Target, a bacterial methylated-DNA--protein-cysteine methyltransferase: MSSIFQSIHKLVAKIPPGRVATYGQIAAMLGVPGGARTVGWAMHGLPEGSEVPWHRVVGAGGLVRLPEFEGKAVQVILLRQEDVEVDGRGRIDLERFQWTAE

Starting design, an 83-residue minibinder: SYDQFLKDLYELVKKHPEDYRKFMRVILLQLKIKERNGHEFTEPQKKFFEKLKEMVANEEGVTYEEFVNLLEDFVKEVERLRQ

Modelled complex:
Amino acid sequence: MSSIFQSIHKLVAKIPPGRVATYGQIAAMLGVPGGARTVGWAMHGLPEGSEVPWHRVVGAGGLVRLPEFEGKAVQVILLRQEDVEVDGRGRIDLERFQWTAE
Amino acid sequence: SYDQFLKDLYELVKKHPEDYRKFMRVILLQLKIKERNGHEFTEPQKKFFEKLKEMVANEEGVTYEEFVNLLEDFVKEVERLRQ
Repeated sequence: MSSIFQSIHKLVAKIPPGRVATYGQIAAMLGVPGGARTVGWAMHGLPEGSEVPWHRVVGAGGLVRLPEFEGKAVQVILLRQEDVEVDGRGRIDLERFQWTAE
Repeated sequence: SYDQFLKDLYELVKKHPEDYRKFMRVILLQLKIKERNGHEFTEPQKKFFEKLKEMVANEEGVTYEEFVNLLEDFVKEVERLRQ
């Protein structure tokens, strides 16, 4: 399913700085069978050095998922650099920051 | 600011020393993206960027202490210039 992964990566690349999308949102926009889990696998499969803004894809309810060791806050730091507010539990207010692909 | 981004990553690197080579690559990628997008780096940022390029190019020879010292030197220089 490399073409569906490529479609996921291309859509994620469109998320602007300062906005986030959930895994489920990405899956719904592309009609991906298997839903958010398939999006998660596509993000996990990004090559080292990819410029795809993986940090802008977050879990349900705006929860930052930290796939790196010990839940490293790299994603949080990258999001805060884009002025996305992330609270102490790793949660983002989706009403304020969720991407609306207008 | 980009200074704050590097300061935040410095603190994160110190908390997770076993991952320092990964942080080297993440930071370098972010700096290359900013450079390609036409951002003008400050003099401390340019110095950091050039040294980091050298470290990543030979990362097997780079120790945690060398990388942390690079980050620390950056943070100290930024603070000195703000004084």

The site had two parts: a helical stretch of the target presenting Phe69, Glu70, Ala73, Val74, Ile77, Leu78 and Gln81, and an acidic loop running from Glu48 to Glu51. The binder met them with its first two helices. Below, residues numbered 48 or higher are the target's, and the others are the binder's.

All structures and binding effects here were computed, not measured. Each step was compared with the template, meaning the best design up to that point.

With H16A+L29Q in the starting design, predicted binding went down. The binder's loop residue His16 had rested against target Glu70, and Leu29 in helix 2 against Gly49. The variant could not be placed reliably, so the loss of a nonpolar contact at 29 is only a possible cause.

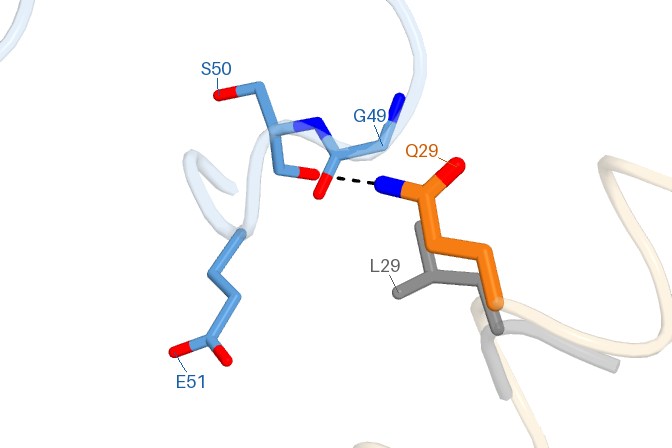
L29Q beside target Gly49, Ser50 and Glu51, with the old side chain gray, the new one orange and target residues blue. Here and below, any dashes link polar atoms that lie close in one sampled model; the text counts only contacts that most of the models share.

As for H16D, modelled binding was essentially unaffected, and the template stayed. An aspartate near target Glu70 might be expected to repel it, but no dependable pose emerged to show where the new side chain went.

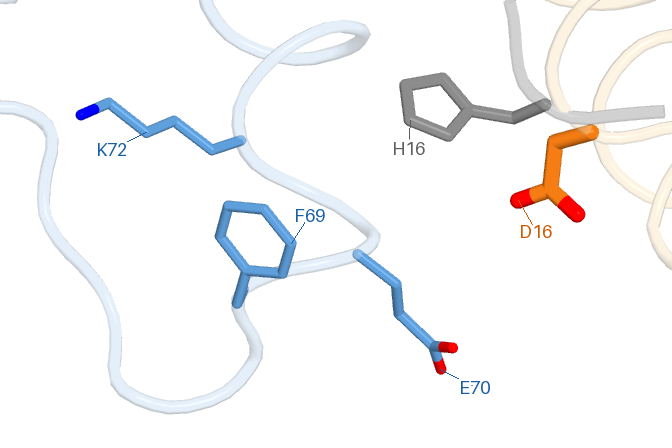
H16D near target Phe69, Glu70 and Lys72.

V26F outperformed the template in predicted binding and replaced it. Val26 in helix 2 had only grazed target Val74, whereas the phenylalanine lay against both Val74 and Leu78. In this background, the extra reach probably buried more of the target's hydrophobic surface.

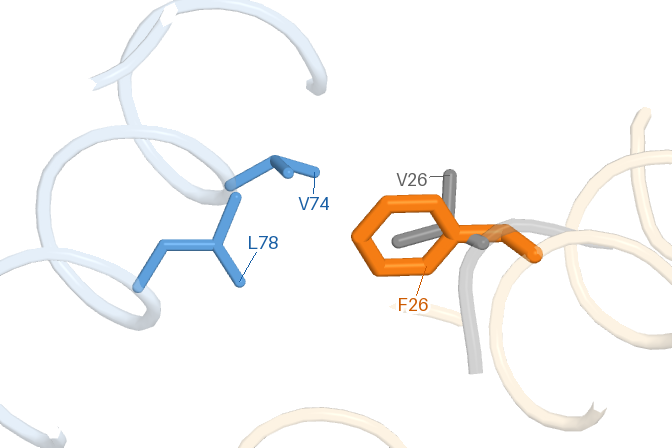
V26F with target Val74 and Leu78.

Under H16A+D19S, computed affinity moved upward, and both loop mutations were carried forward. His16 had leaned on target Phe69 in this template, while Ala16 sat against Glu70. Position 19 made no lasting target contact before or after. Smaller side chains may have let the loop settle better, but neither mutation was tested alone.

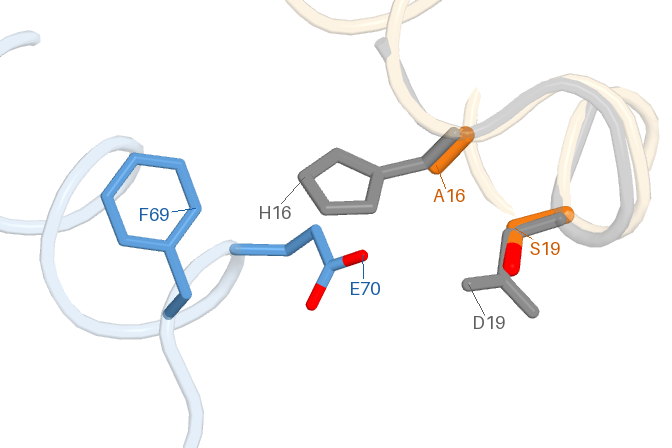
H16A+D19S with target Phe69 and Glu70.

Following K22G+L29F+Q30R, predicted affinity decreased sharply. In helix 2, Leu29 had touched target Gly49 and Gln30 had touched Leu78, while Lys22 had no steady partner. No trustworthy pose was found. Glycine can destabilize a helix, and the two bulkier side chains may have crowded the interface.

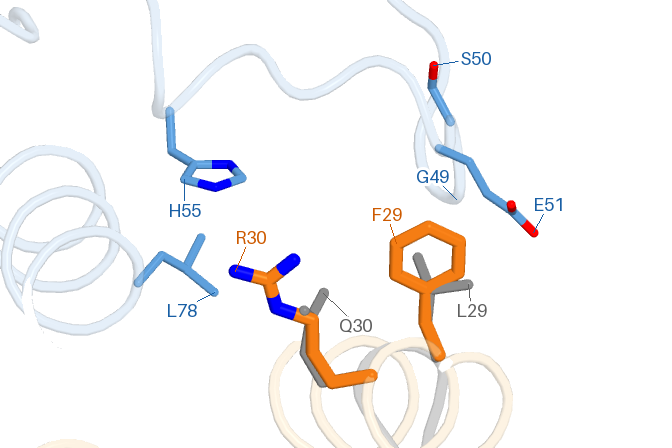
L29F+Q30R laid onto the earlier design's pose, with target Gly49, Ser50, Glu51, His55 and Leu78.

With Q30I+I33T, modelled binding went far down. Gln30 had met target Leu78 and Ile33 had met Glu51, but the variant's position was too uncertain to read new contacts. One possibility is that threonine was too short and polar to stand in for Ile33.

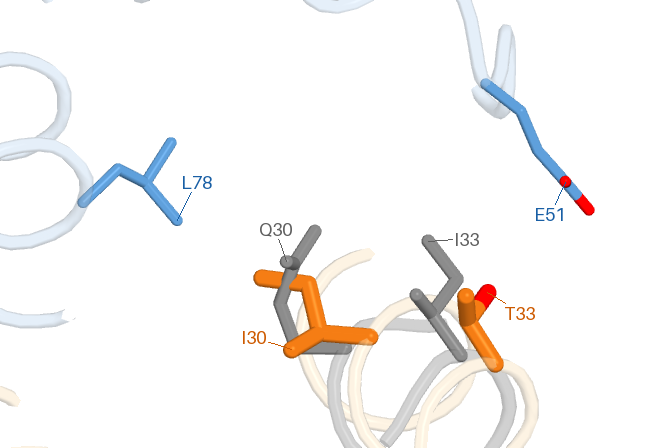
Q30I+I33T overlaid on the earlier design's pose, with target Glu51 and Leu78.

In the case of L12I+K22L+L29F, predicted binding suffered badly. Leu12 in helix 1 had nestled among target Ala73, Val74 and Ile77, Leu29 had covered Gly49, and Lys22 had lacked a stable contact. Isoleucine branches closer to the backbone than leucine and may have fitted poorly. However, there was no reliable pose, and L29F had also been part of an earlier large loss.

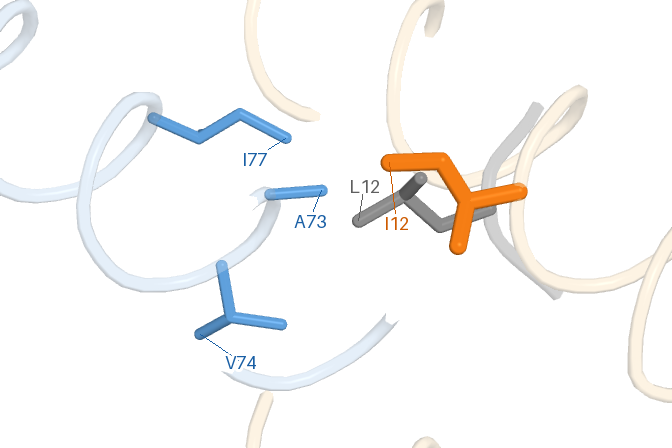
L12I placed on the earlier design's pose, with target Ala73, Val74 and Ile77.

Y2L+L9M+F26I beat the template in computed binding, and all three mutations were kept. Leu2 only brushed target Gln81, where the tyrosine had packed, and Met9 retained the contact with Ile77. Ile26 held Val74 but gave up Leu78. Meanwhile, the binder's Leu12 gained Phe69 and its Phe23 gained Glu70. Since the mutated positions themselves added no partners, the benefit may have come from a reseating of the helices.

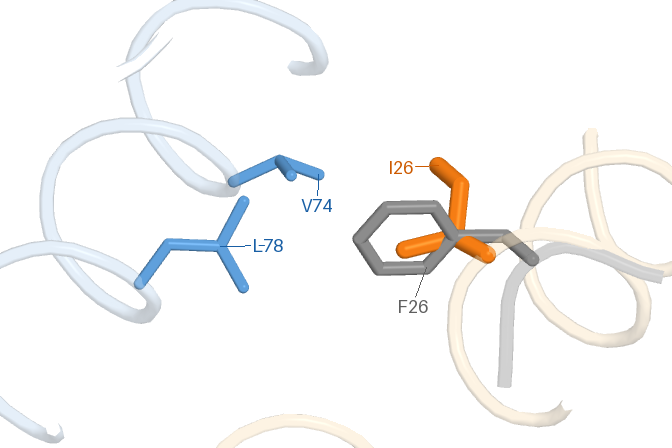
F26I with target Val74 and Leu78.

Under R36Y, predicted affinity moved steeply downward. Arg36 in helix 2 had formed a salt bridge with target Glu51, which neutral tyrosine cannot do. The variant had no convincing pose, but as a single mutation it suggests that this charge pair helped anchor the binder to the acidic loop.

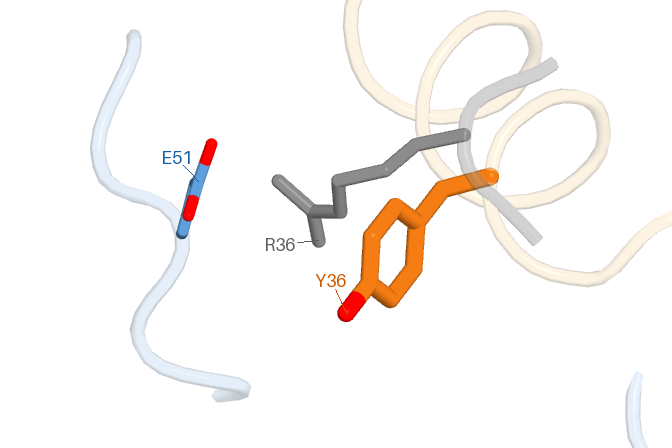
R36Y with target Glu51.

After F5W, modelled affinity decreased greatly. Phe5 in helix 1 had fitted against target Ile77, Leu78 and Gln81. Tryptophan is also aromatic, so its larger ring system was probably the trouble, although the variant could not be positioned well enough to show a clash.

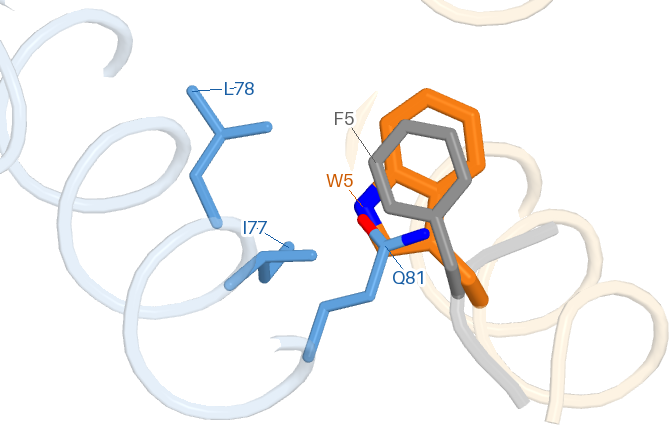
F5W with target Ile77, Leu78 and Gln81.

With S1D+R25I, expected binding went down. Position 1 skimmed target Gln81 either way. Ile25 still touched Glu48 but lacked the salt bridge that Arg25 had made. Elsewhere, the binder's Lys22 reached Glu48 and Gln30 hydrogen-bonded to Gln81, while Ile33 lost Glu51. The new contacts apparently did not make up for a looser hold on the acidic loop.

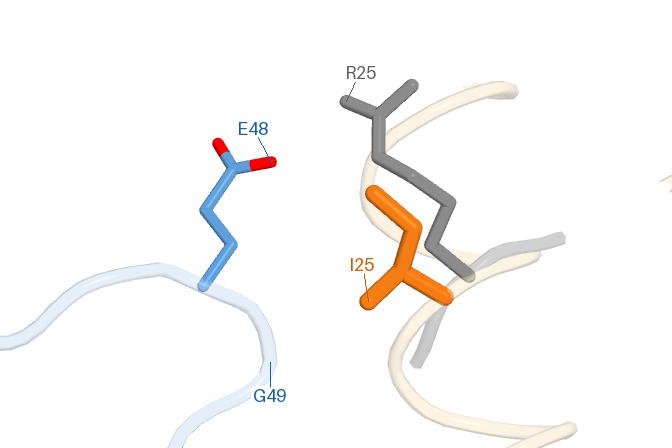
R25I with target Glu48 and Gly49.

As for I26T, predicted binding was about unchanged, and the template kept Ile26. Threonine made only glancing contact with target Val74, where isoleucine had packed properly. Close packing at 26 therefore seemed to matter little in this template, despite the earlier gain from phenylalanine.

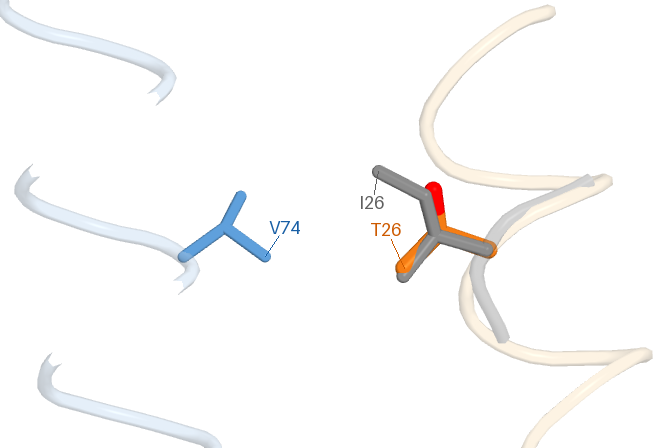
I26T with target Val74.

K22N+L29A+I33M fell far short of the template in modelled binding. Lys22 had by now formed a salt bridge with target Glu70, whereas Asn22 touched and hydrogen-bonded to Glu48. Ala29 kept Gly49 but lost the leucine's contact with Glu51, which Met33 still reached. The binder's Gln30 gained a hydrogen bond to Gln81, and its Glu18 came close to Glu70. Poorer charge pairing and thinner packing on the loop could both have contributed.

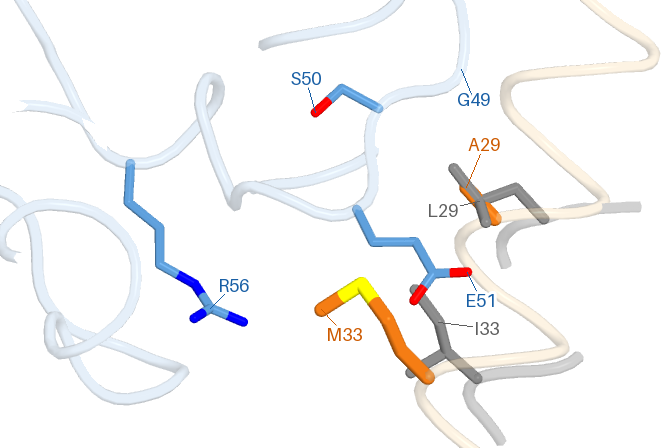
L29A+I33M with target Gly49, Ser50, Glu51 and Arg56.

Under L2F+L12Q, computed affinity dropped a long way. Phe2 made fuller contact with target Gln81, but Gln12 kept only Ile77, where leucine had also met Phe69 and Ala73. The binder's Ala16, Leu29 and Ile33 lost Glu70, Gly49 and Glu51, respectively. A polar amide in this hydrophobic patch plausibly unsettled the wider interface.

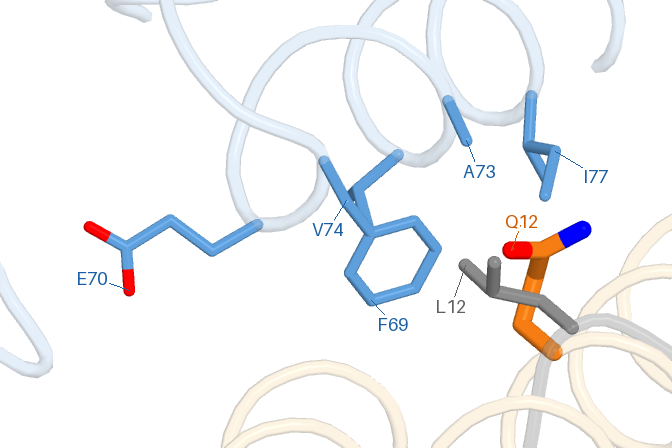
L12Q with target Phe69, Glu70, Ala73, Val74 and Ile77.

Following I33V+K34E, predicted affinity decreased severely. Valine, one carbon smaller, no longer held target Glu51 as Ile33 had. Position 34 stayed at the fringe of Gln81, but its charge reversal may also have been costly near an acidic site, and this step did not separate the two effects.

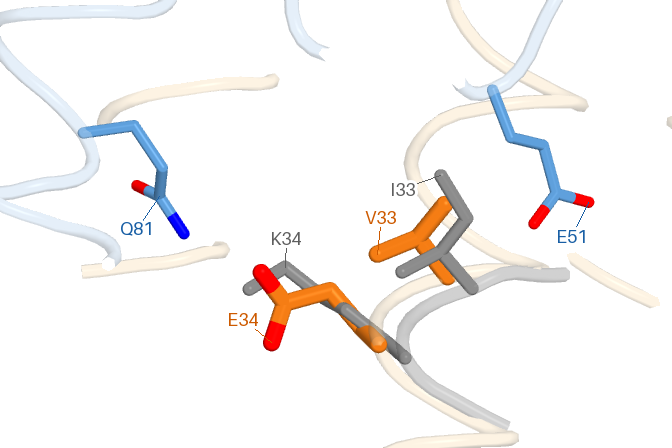
I33V+K34E with target Glu51 and Gln81.

With M9F, predicted binding went up, and the variant became the template. Met9 in helix 1 had contacted target Ile77, while Phe9 spanned Val74 and Ile77. Broader coverage of the hydrophobic helix face likely outweighed the loss of the contact between the binder's Ala16 and Glu70.

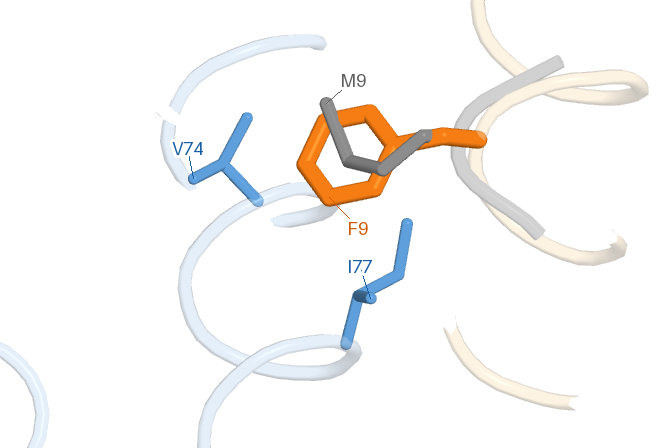
M9F with target Val74 and Ile77.

In the case of F5L+L29R, modelled binding suffered. Leu5 kept target Gln81 but no longer reached Ile77 or Leu78. Arg29 added a salt bridge to Glu51 while giving up Gly49, and the binder's Ile33 lost Glu51. The new charge pair seemingly did not repay the missing packing.

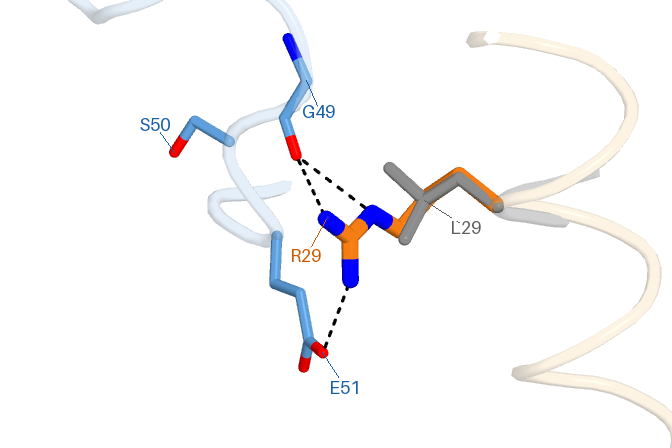
L29R with target Gly49, Ser50 and Glu51.

The best design overall came from the M9F step. It differed from the start by Y2L+L9F+H16A+D19S+V26I and was predicted to bind far better, with a confidently modelled interface.

Final sequence: SLDQFLKDFYELVKKAPESYRKFMRIILLQLKIKERNGHEFTEPQKKFFEKLKEMVANEEGVTYEEFVNLLEDFVKEVERLRQ

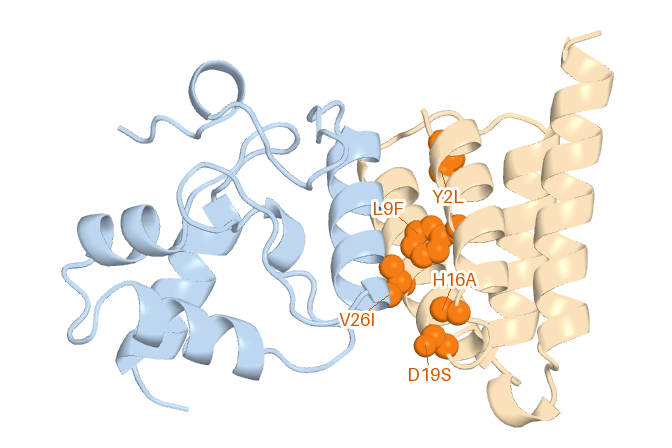
The whole final complex, with the target pale blue, the binder pale orange and side chains that differ from the start as orange spheres.

Against the target's helical face, the predictions favor well-fitted hydrophobic side chains on binder helix 1: Phe5 on Ile77, Leu78 and Gln81, Phe9 across Val74 and Ile77, and Leu12 among Phe69, Ala73 and Ile77. Phe23, Ile26 and Gln30 complete that patch from helix 2, with some latitude at 26. Against the acidic loop, they favor Arg25 and Arg36 paired with Glu48 and Glu51, and the aliphatic Leu29 and Ile33 packed between them. In the binder's own loop, they favor the small pair Ala16 and Ser19.

The clearest things to avoid, each predicted to be very costly alone, are tryptophan at 5 and tyrosine at 36. Combined mutations also argue, less directly, against shrinking Phe5, putting a polar or beta-branched residue at 12, removing the charge at 25, or replacing Leu29, Gln30 or Ile33.